A phenylalanine on a helix of the target, an archaeal JAB domain-containing protein, offers its ring to both helices of a 69-residue minibinder. All structures and binding effects described here are computed predictions, and none has been measured.

Target sequence: MARRKNVSGIARDALAFILEASRSTHPHEFAGLLRSDGRLISEVVLVPGTTSDEGSARMLLDMMPLDMSIVGSVHSHPVRDLRFSEADIDMFGAKGYYNIIVAYPYTDKDWVCYSPDGEKVSLPVVEADQ

Starting binder sequence: SLSIKEELELMQEEFEAFMERVKDLPPERQQKIRELFELMMKRRERRLKRERREAAAAGGGGEEEDDDN

Co-folded model of the target and the binder:
Amino acid sequence: MARRKNVSGIARDALAFILEASRSTHPHEFAGLLRSDGRLISEVVLVPGTTSDEGSARMLLDMMPLDMSIVGSVHSHPVRDLRFSEADIDMFGAKGYYNIIVAYPYTDKDWVCYSPDGEKVSLPVVEADQ
Amino acid sequence: SLSIKEELELMQEEFEAFMERVKDLPPERQQKIRELFELMMKRRERRLKRERREAAAAGGGGEEEDDDN
């Protein structure tokens, strides 16, 4: 874990992108890695190349390389359920401390962040200054 | 380790690959996704440039050798 890069929140536009991308791929799973700018989760590294219904985006995410700016992962549930599965928690921690689930219908309230232990993590949404 | 240009190019490449997955959506939905991505790209570019300016200012003001931060 990159303790020196503990984040204080998630950028509003990064969260908006996650929710819109998840909505756009629904009912197929969206997945990505969370990148930090040192203070905020500020961008999503996208899972490239899923063009079929076979295999989950989470399996492709597991194969993606990490770098030092990656602080976690995100994936979507195509049902109204923010709870993690056993498969989800097995993936938590492998990509970093912050693990976001978003769920149908993907509104600004339909997301949660989990620690690798499955505990909910408070992650304030921070407006990008214009 | 990557240059600013290289980092932004990688982000763009990943995004274009994602857009293939949603190419059948109405153009206005694709545009909304593109606008959100551009906000993230612009923020990352500004941050990377600011970090370069801050590193240069620290080096000009009394760099101790190899910048430790």

That phenylalanine is target F17, and binder F15, I33, L36 and M40 gather around it. On the binder's first helix, F15 also reaches target L46, while F18 rests against target A21 and T25. On the second, R29 and R43 form salt bridges with target E20 and D13, respectively. Every substitution below is in the binder, and each mutant is built from the running best and compared with it.

The first mutant, V22L+M40Y, is predicted to be strongly deleterious. Originally, binder V22 leans on target S24, and M40 lies against target F17 and E43. The mutant cannot be placed reliably on the target, so there are no new contacts to interpret, and either substitution could be responsible.

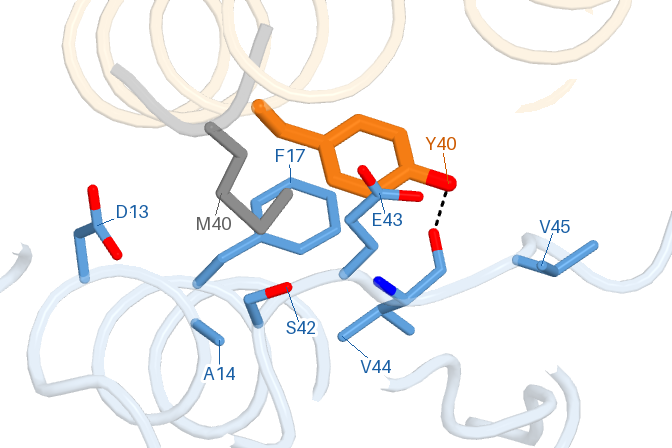
M40Y near target A14, F17 and E43, with the old side chain in gray, the new one in orange and target residues in blue. The close-ups each come from a single predicted structure, whose polar contacts are dashed; the text counts only contacts that most of the models share.

F15W is predicted to be deleterious. The tryptophan still meets target F17 but gives up target L46, and on the second helix binder L39 loses touch with target D13. The larger ring system may fit this space poorly and shift the binder. The starting design remains the running best.

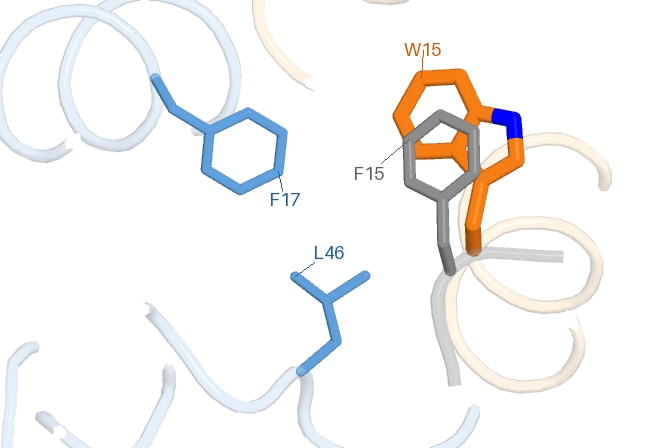
F15W beside target F17 and L46.

For E14R+R46K, the predicted effect is strongly beneficial, and both substitutions are carried forward. On the first helix, E14 only grazes target L46, whereas R14 lies against target V45, despite the nearby positive charge of target R35. On the second, K46 brushes target D129 and Q130, where R46 has no stable partner. Binder R29 also gains a hydrogen bond to target S24. The new packing at position 14 is a plausible cause, but the two substitutions are not tested separately.

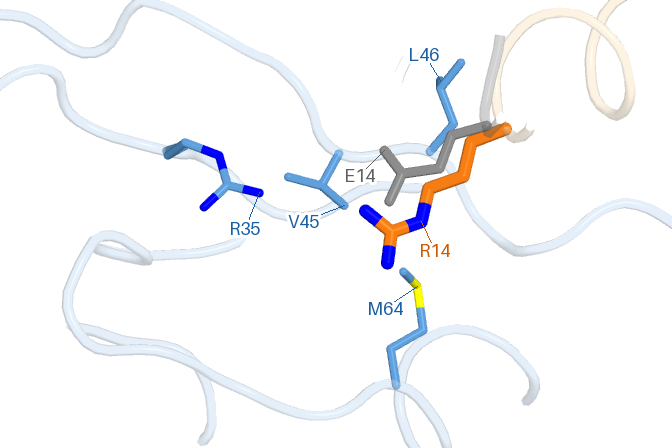
E14R with target R35, V45, L46 and M64.

F15Y+K32L is predicted to be deleterious. Unlike the phenylalanine, Y15 misses target F17 and hardly reaches L46. Binder L32 stays against target E20 but lacks lysine's complementary charge. The hydrogen bonds from binder R21 to the backbone of target E29 and from binder R29 to target S24 also disappear. A hydroxyl in a nonpolar patch could be costly, as could the lost charge.

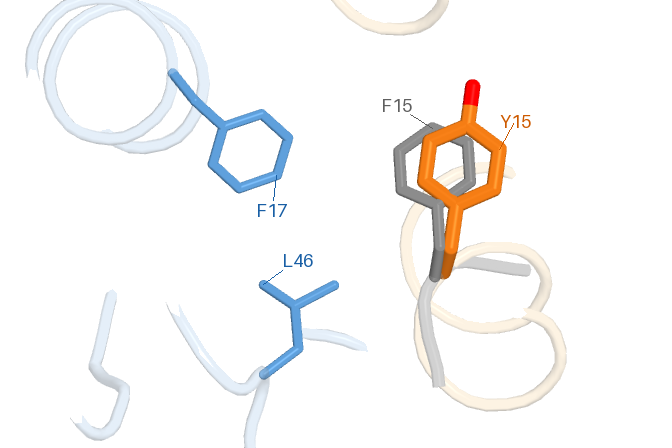
F15Y next to target F17 and L46.

The prediction for R14K+F37V is strongly deleterious. K14 only skims target V45 and L46, losing the arginine's closer fit to V45. On the second helix, V37 still touches target F17, though valine offers much less surface than phenylalanine. Binder R21 again loses its hydrogen bond to the target backbone. Both smaller side chains may loosen the packing.

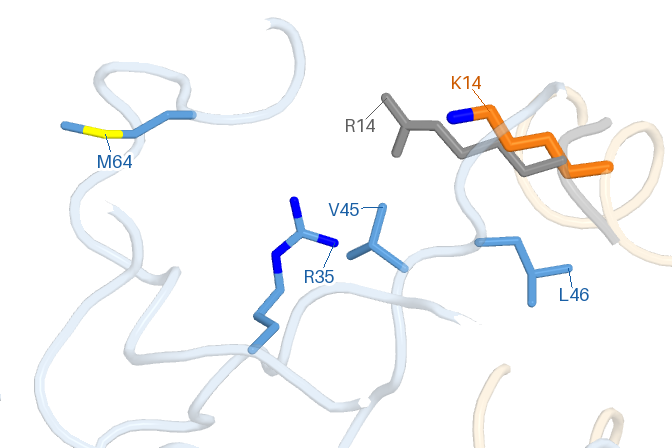
R14K among target R35, V45 and L46.

F15L is predicted to be beneficial and becomes the running best. Leucine keeps the contact with target L46 and releases target F17, while binder F37 now reaches L46 too. This single substitution shows that giving up a contact can accompany an improvement. Taken with the tryptophan and tyrosine mutants, it suggests that a compact nonpolar residue at position 15 lets its neighbors settle onto the target.

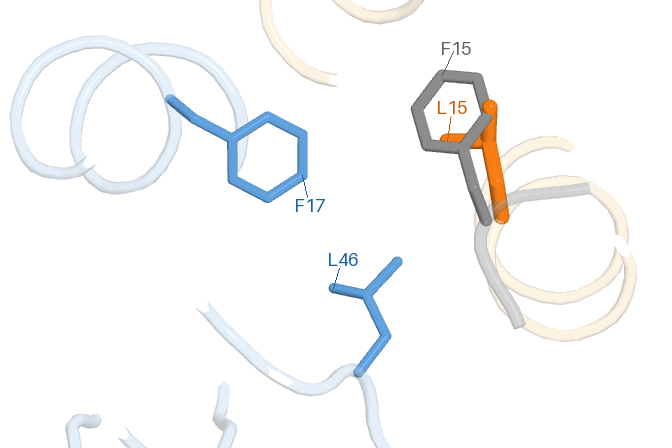
F15L alongside target F17 and L46.

Next, L15M+R29Y is predicted to be strongly deleterious. M15 touches both target F17 and L46, but Y29 finds no lasting partner, so the salt bridge to target E20 and the hydrogen bond to target S24 are gone. Binder R21 also parts from target T25 and E29, and binder F37 from target L46. Losing the polar anchor at position 29 is a likely cause, although the methionine may contribute.

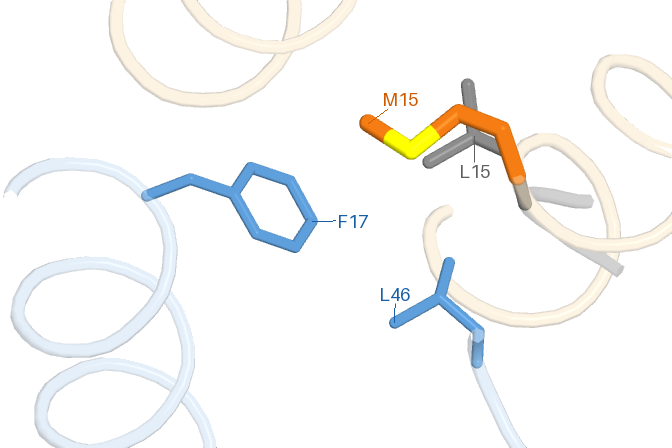
L15M with target F17 and L46.

F18L+R47V comes out neutral in the prediction and is not kept. Binder F18 spans target A21, T25, F30 and L46, whereas L18 turns to target F17. V47 touches target D37, as the arginine does. Binder R14 gains a hydrogen bond to the backbone of target L46, while binder L15, R21 and L36 lose their packing against target L46, T25 and E20, respectively. The new contacts may offset these losses.

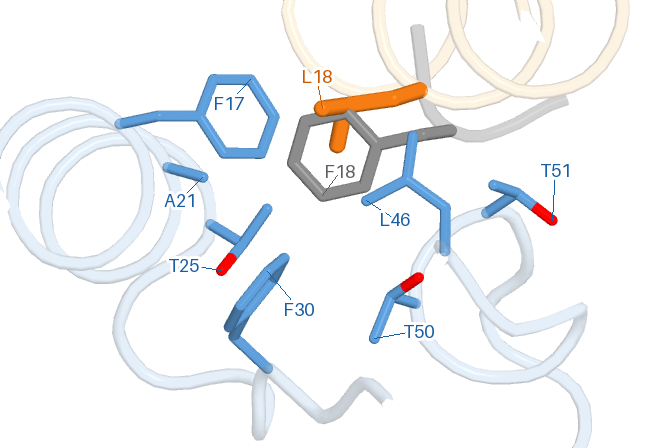
F18L amid target F17, A21, T25, F30 and L46.

L15F+R21N is predicted to be deleterious. The restored F15 regains target F17, and binder F37 loses target L46, reversing the changes seen with F15L. Further along the first helix, N21 touches target G49 in place of the arginine's packing against target T25 and hydrogen bond to the E29 backbone. The reversal alone could explain the result, so the cost of the shorter asparagine is uncertain.

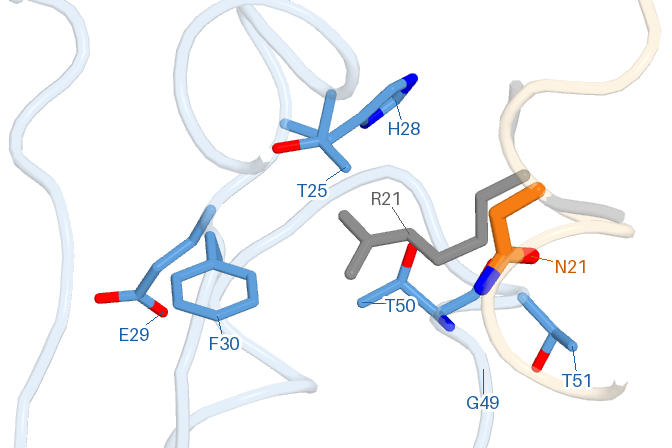
R21N near target T25, E29 and G49.

A strongly deleterious effect is predicted for V22Y. The valine sits against target S24, while the tyrosine moves onto target T25. Binder R21 loses its contacts with target T25 and E29, and binder R29 loses its hydrogen bond to target S24. The bulky ring probably crowds this end of the first helix and displaces the arginines around it.

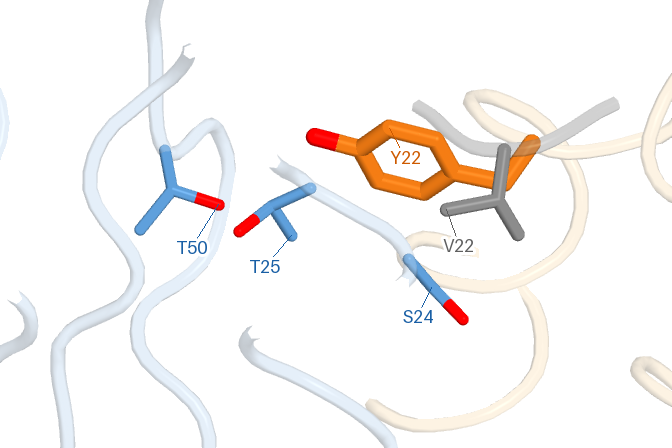
V22Y beside target S24, T25 and T50.

F18I is predicted to be strongly deleterious. Of the phenylalanine's target partners, isoleucine retains L46 and loses A21, T25 and F30. Binder L15 leaves target L46, binder R21 loses its hydrogen bond to the target backbone, and binder R29 approaches the like charge of target R23. Since leucine is tolerated here, at least alongside R47V, shape may matter more than aromaticity. Isoleucine branches next to the backbone, which restricts how it can pack from a helix.

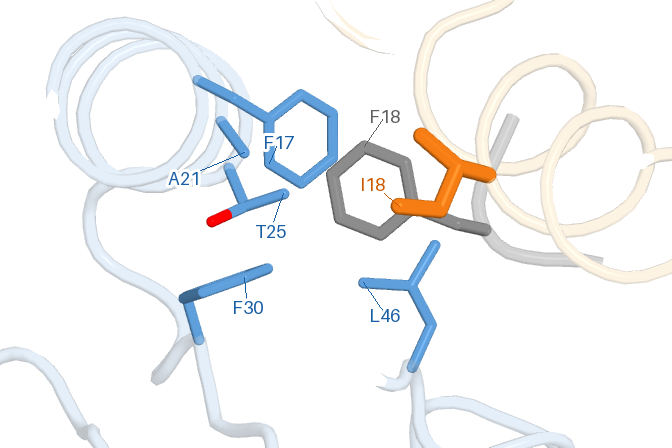
F18I with target A21, T25, F30 and L46.

R47N is predicted to be neutral, leaving the running best unchanged. The arginine on the second helix rests against target D37, while the shorter asparagine only brushes target D37 and S42. Together with the neutral mutant containing V47, this suggests that the position contributes little.

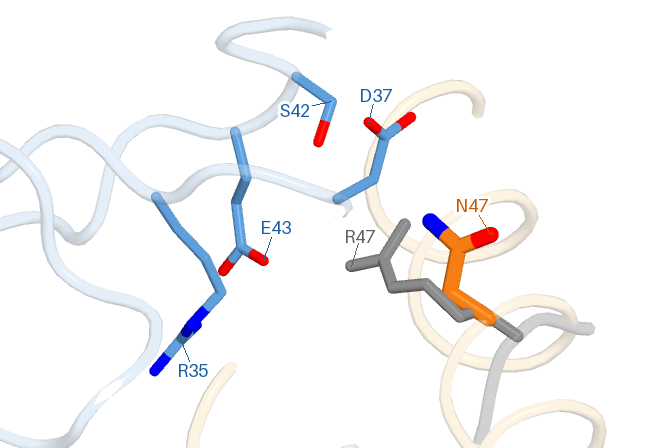
R47N near target R35, D37 and S42.

M40F+R44S is predicted to be beneficial, and the pair joins the running best. F40 keeps the methionine's contacts with target A14, F17 and E43 and extends to S42 and V44 on the target strand. Binder R44 forms a salt bridge with target E43 but sits close to the positive target R35. S44 instead hydrogen-bonds to E43, including through backbone. Nearby packing shifts, with binder I33 replacing K32 and L36 against target E20. Fuller packing and relief of charge repulsion are both reasonable explanations, and this mutant cannot separate them.

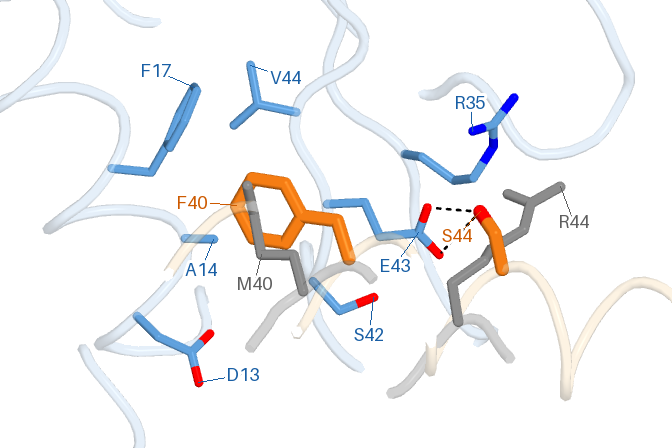
M40F+R44S with target A14, F17, R35, S42, E43 and V44.

With R14I+L36Y, the predicted effect is deleterious. Each new residue keeps its predecessor's current partners: target L46 for position 14, and target D13, A16 and F17 for position 36. Elsewhere, binder L15, I33 and F37 lose target L46, E20 and F17, respectively, although binder R43 gains packing against target S42. The direct contacts do not explain the outcome, so the cost may lie in disturbing the neighbors.

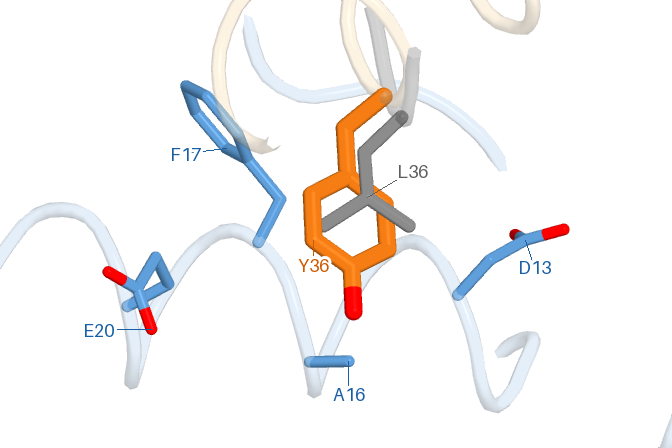
L36Y against target D13, A16, F17 and E20.

S44K+R47M is predicted to be strongly deleterious. K44 trades the serine's hydrogen bonding for a salt bridge with target E43, returning a positive charge to this position beside target R35. Binder R47, which now lies against R35, gives way to a methionine that scarcely reaches target D37, and binder R43 loses its packing against target E43. Given the earlier tolerance at position 47, lysine is the likelier cause. A salt bridge may be a poor bargain next to a like charge.

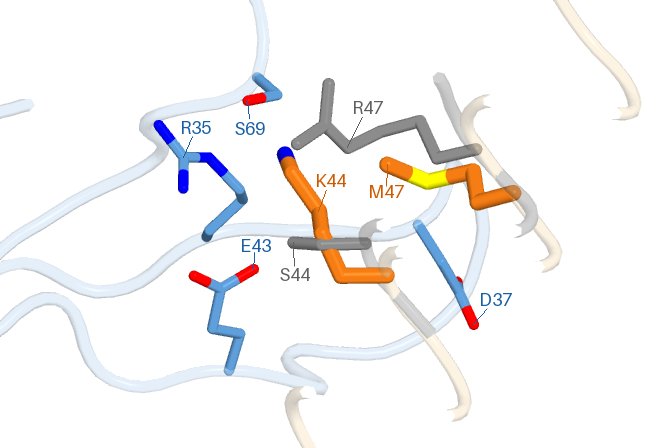
S44K+R47M near target R35, D37 and E43.

For F40R+R50I, the prediction is strongly deleterious. Binder F40 nestles between target A14 and F17 and the strand from S42 to V44, while binder R50 has no persistent contact with the target. No dependable bound structure emerges for the mutant. Putting a charge in place of a closely packed ring is the more plausible problem, though that is an inference from the old contacts alone.

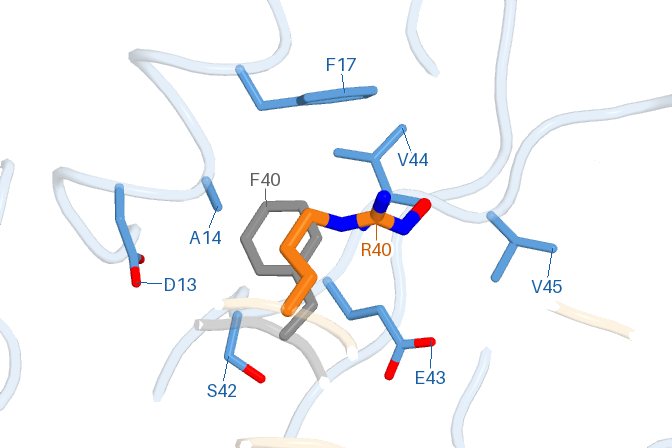
F40R among target A14, F17, S42, E43 and V44.

The best design overall carries E14R+F15L+M40F+R44S+R46K. It is predicted to be a large improvement on the start, and its interface is modelled with confidence.

Final binder sequence: SLSIKEELELMQERLEAFMERVKDLPPERQQKIRELFELFMKRSEKRLKRERREAAAAGGGGEEEDDDN

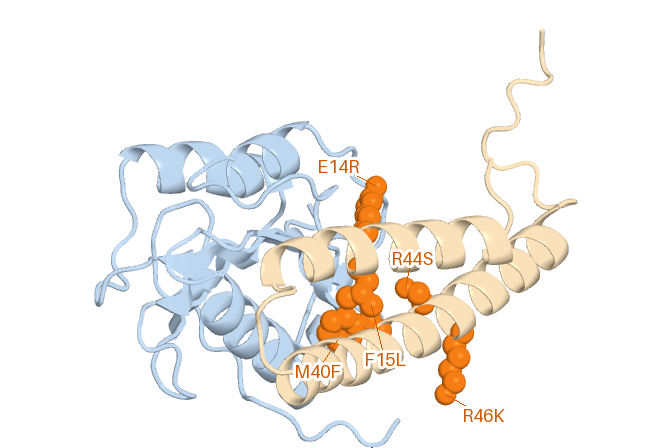
The whole final complex, with the target in pale blue, the binder in pale orange and side chains that differ from the start as orange spheres.

Against this target, the predictions favor a closely fitted nonpolar surface over target F17 and L46. On the binder's second helix, I33, L36, F37 and F40 surround F17, with the ring at position 40 also reaching the adjacent strand. On the first helix, they favor leucine over an aromatic residue at position 15, a small side chain such as valine at 22, and phenylalanine at 18, where leucine may also serve.

Around that core, the favored design uses arginines: binder R14 lies along target L46, R21 reaches the backbone of target E29, R29 engages target E20 and S24, and R43 pairs with target D13. At binder position 44, a small neutral hydrogen-bonding residue appears to suit the neighboring target E43 and R35, while position 47 seems permissive.

The clearest things to avoid, on the predictions for single substitutions, are tryptophan at binder position 15, isoleucine at 18 and tyrosine at 22. The paired substitutions argue more tentatively against tyrosine or arginine at 40, a positive charge at 44, and replacing the arginines at 14 and 29.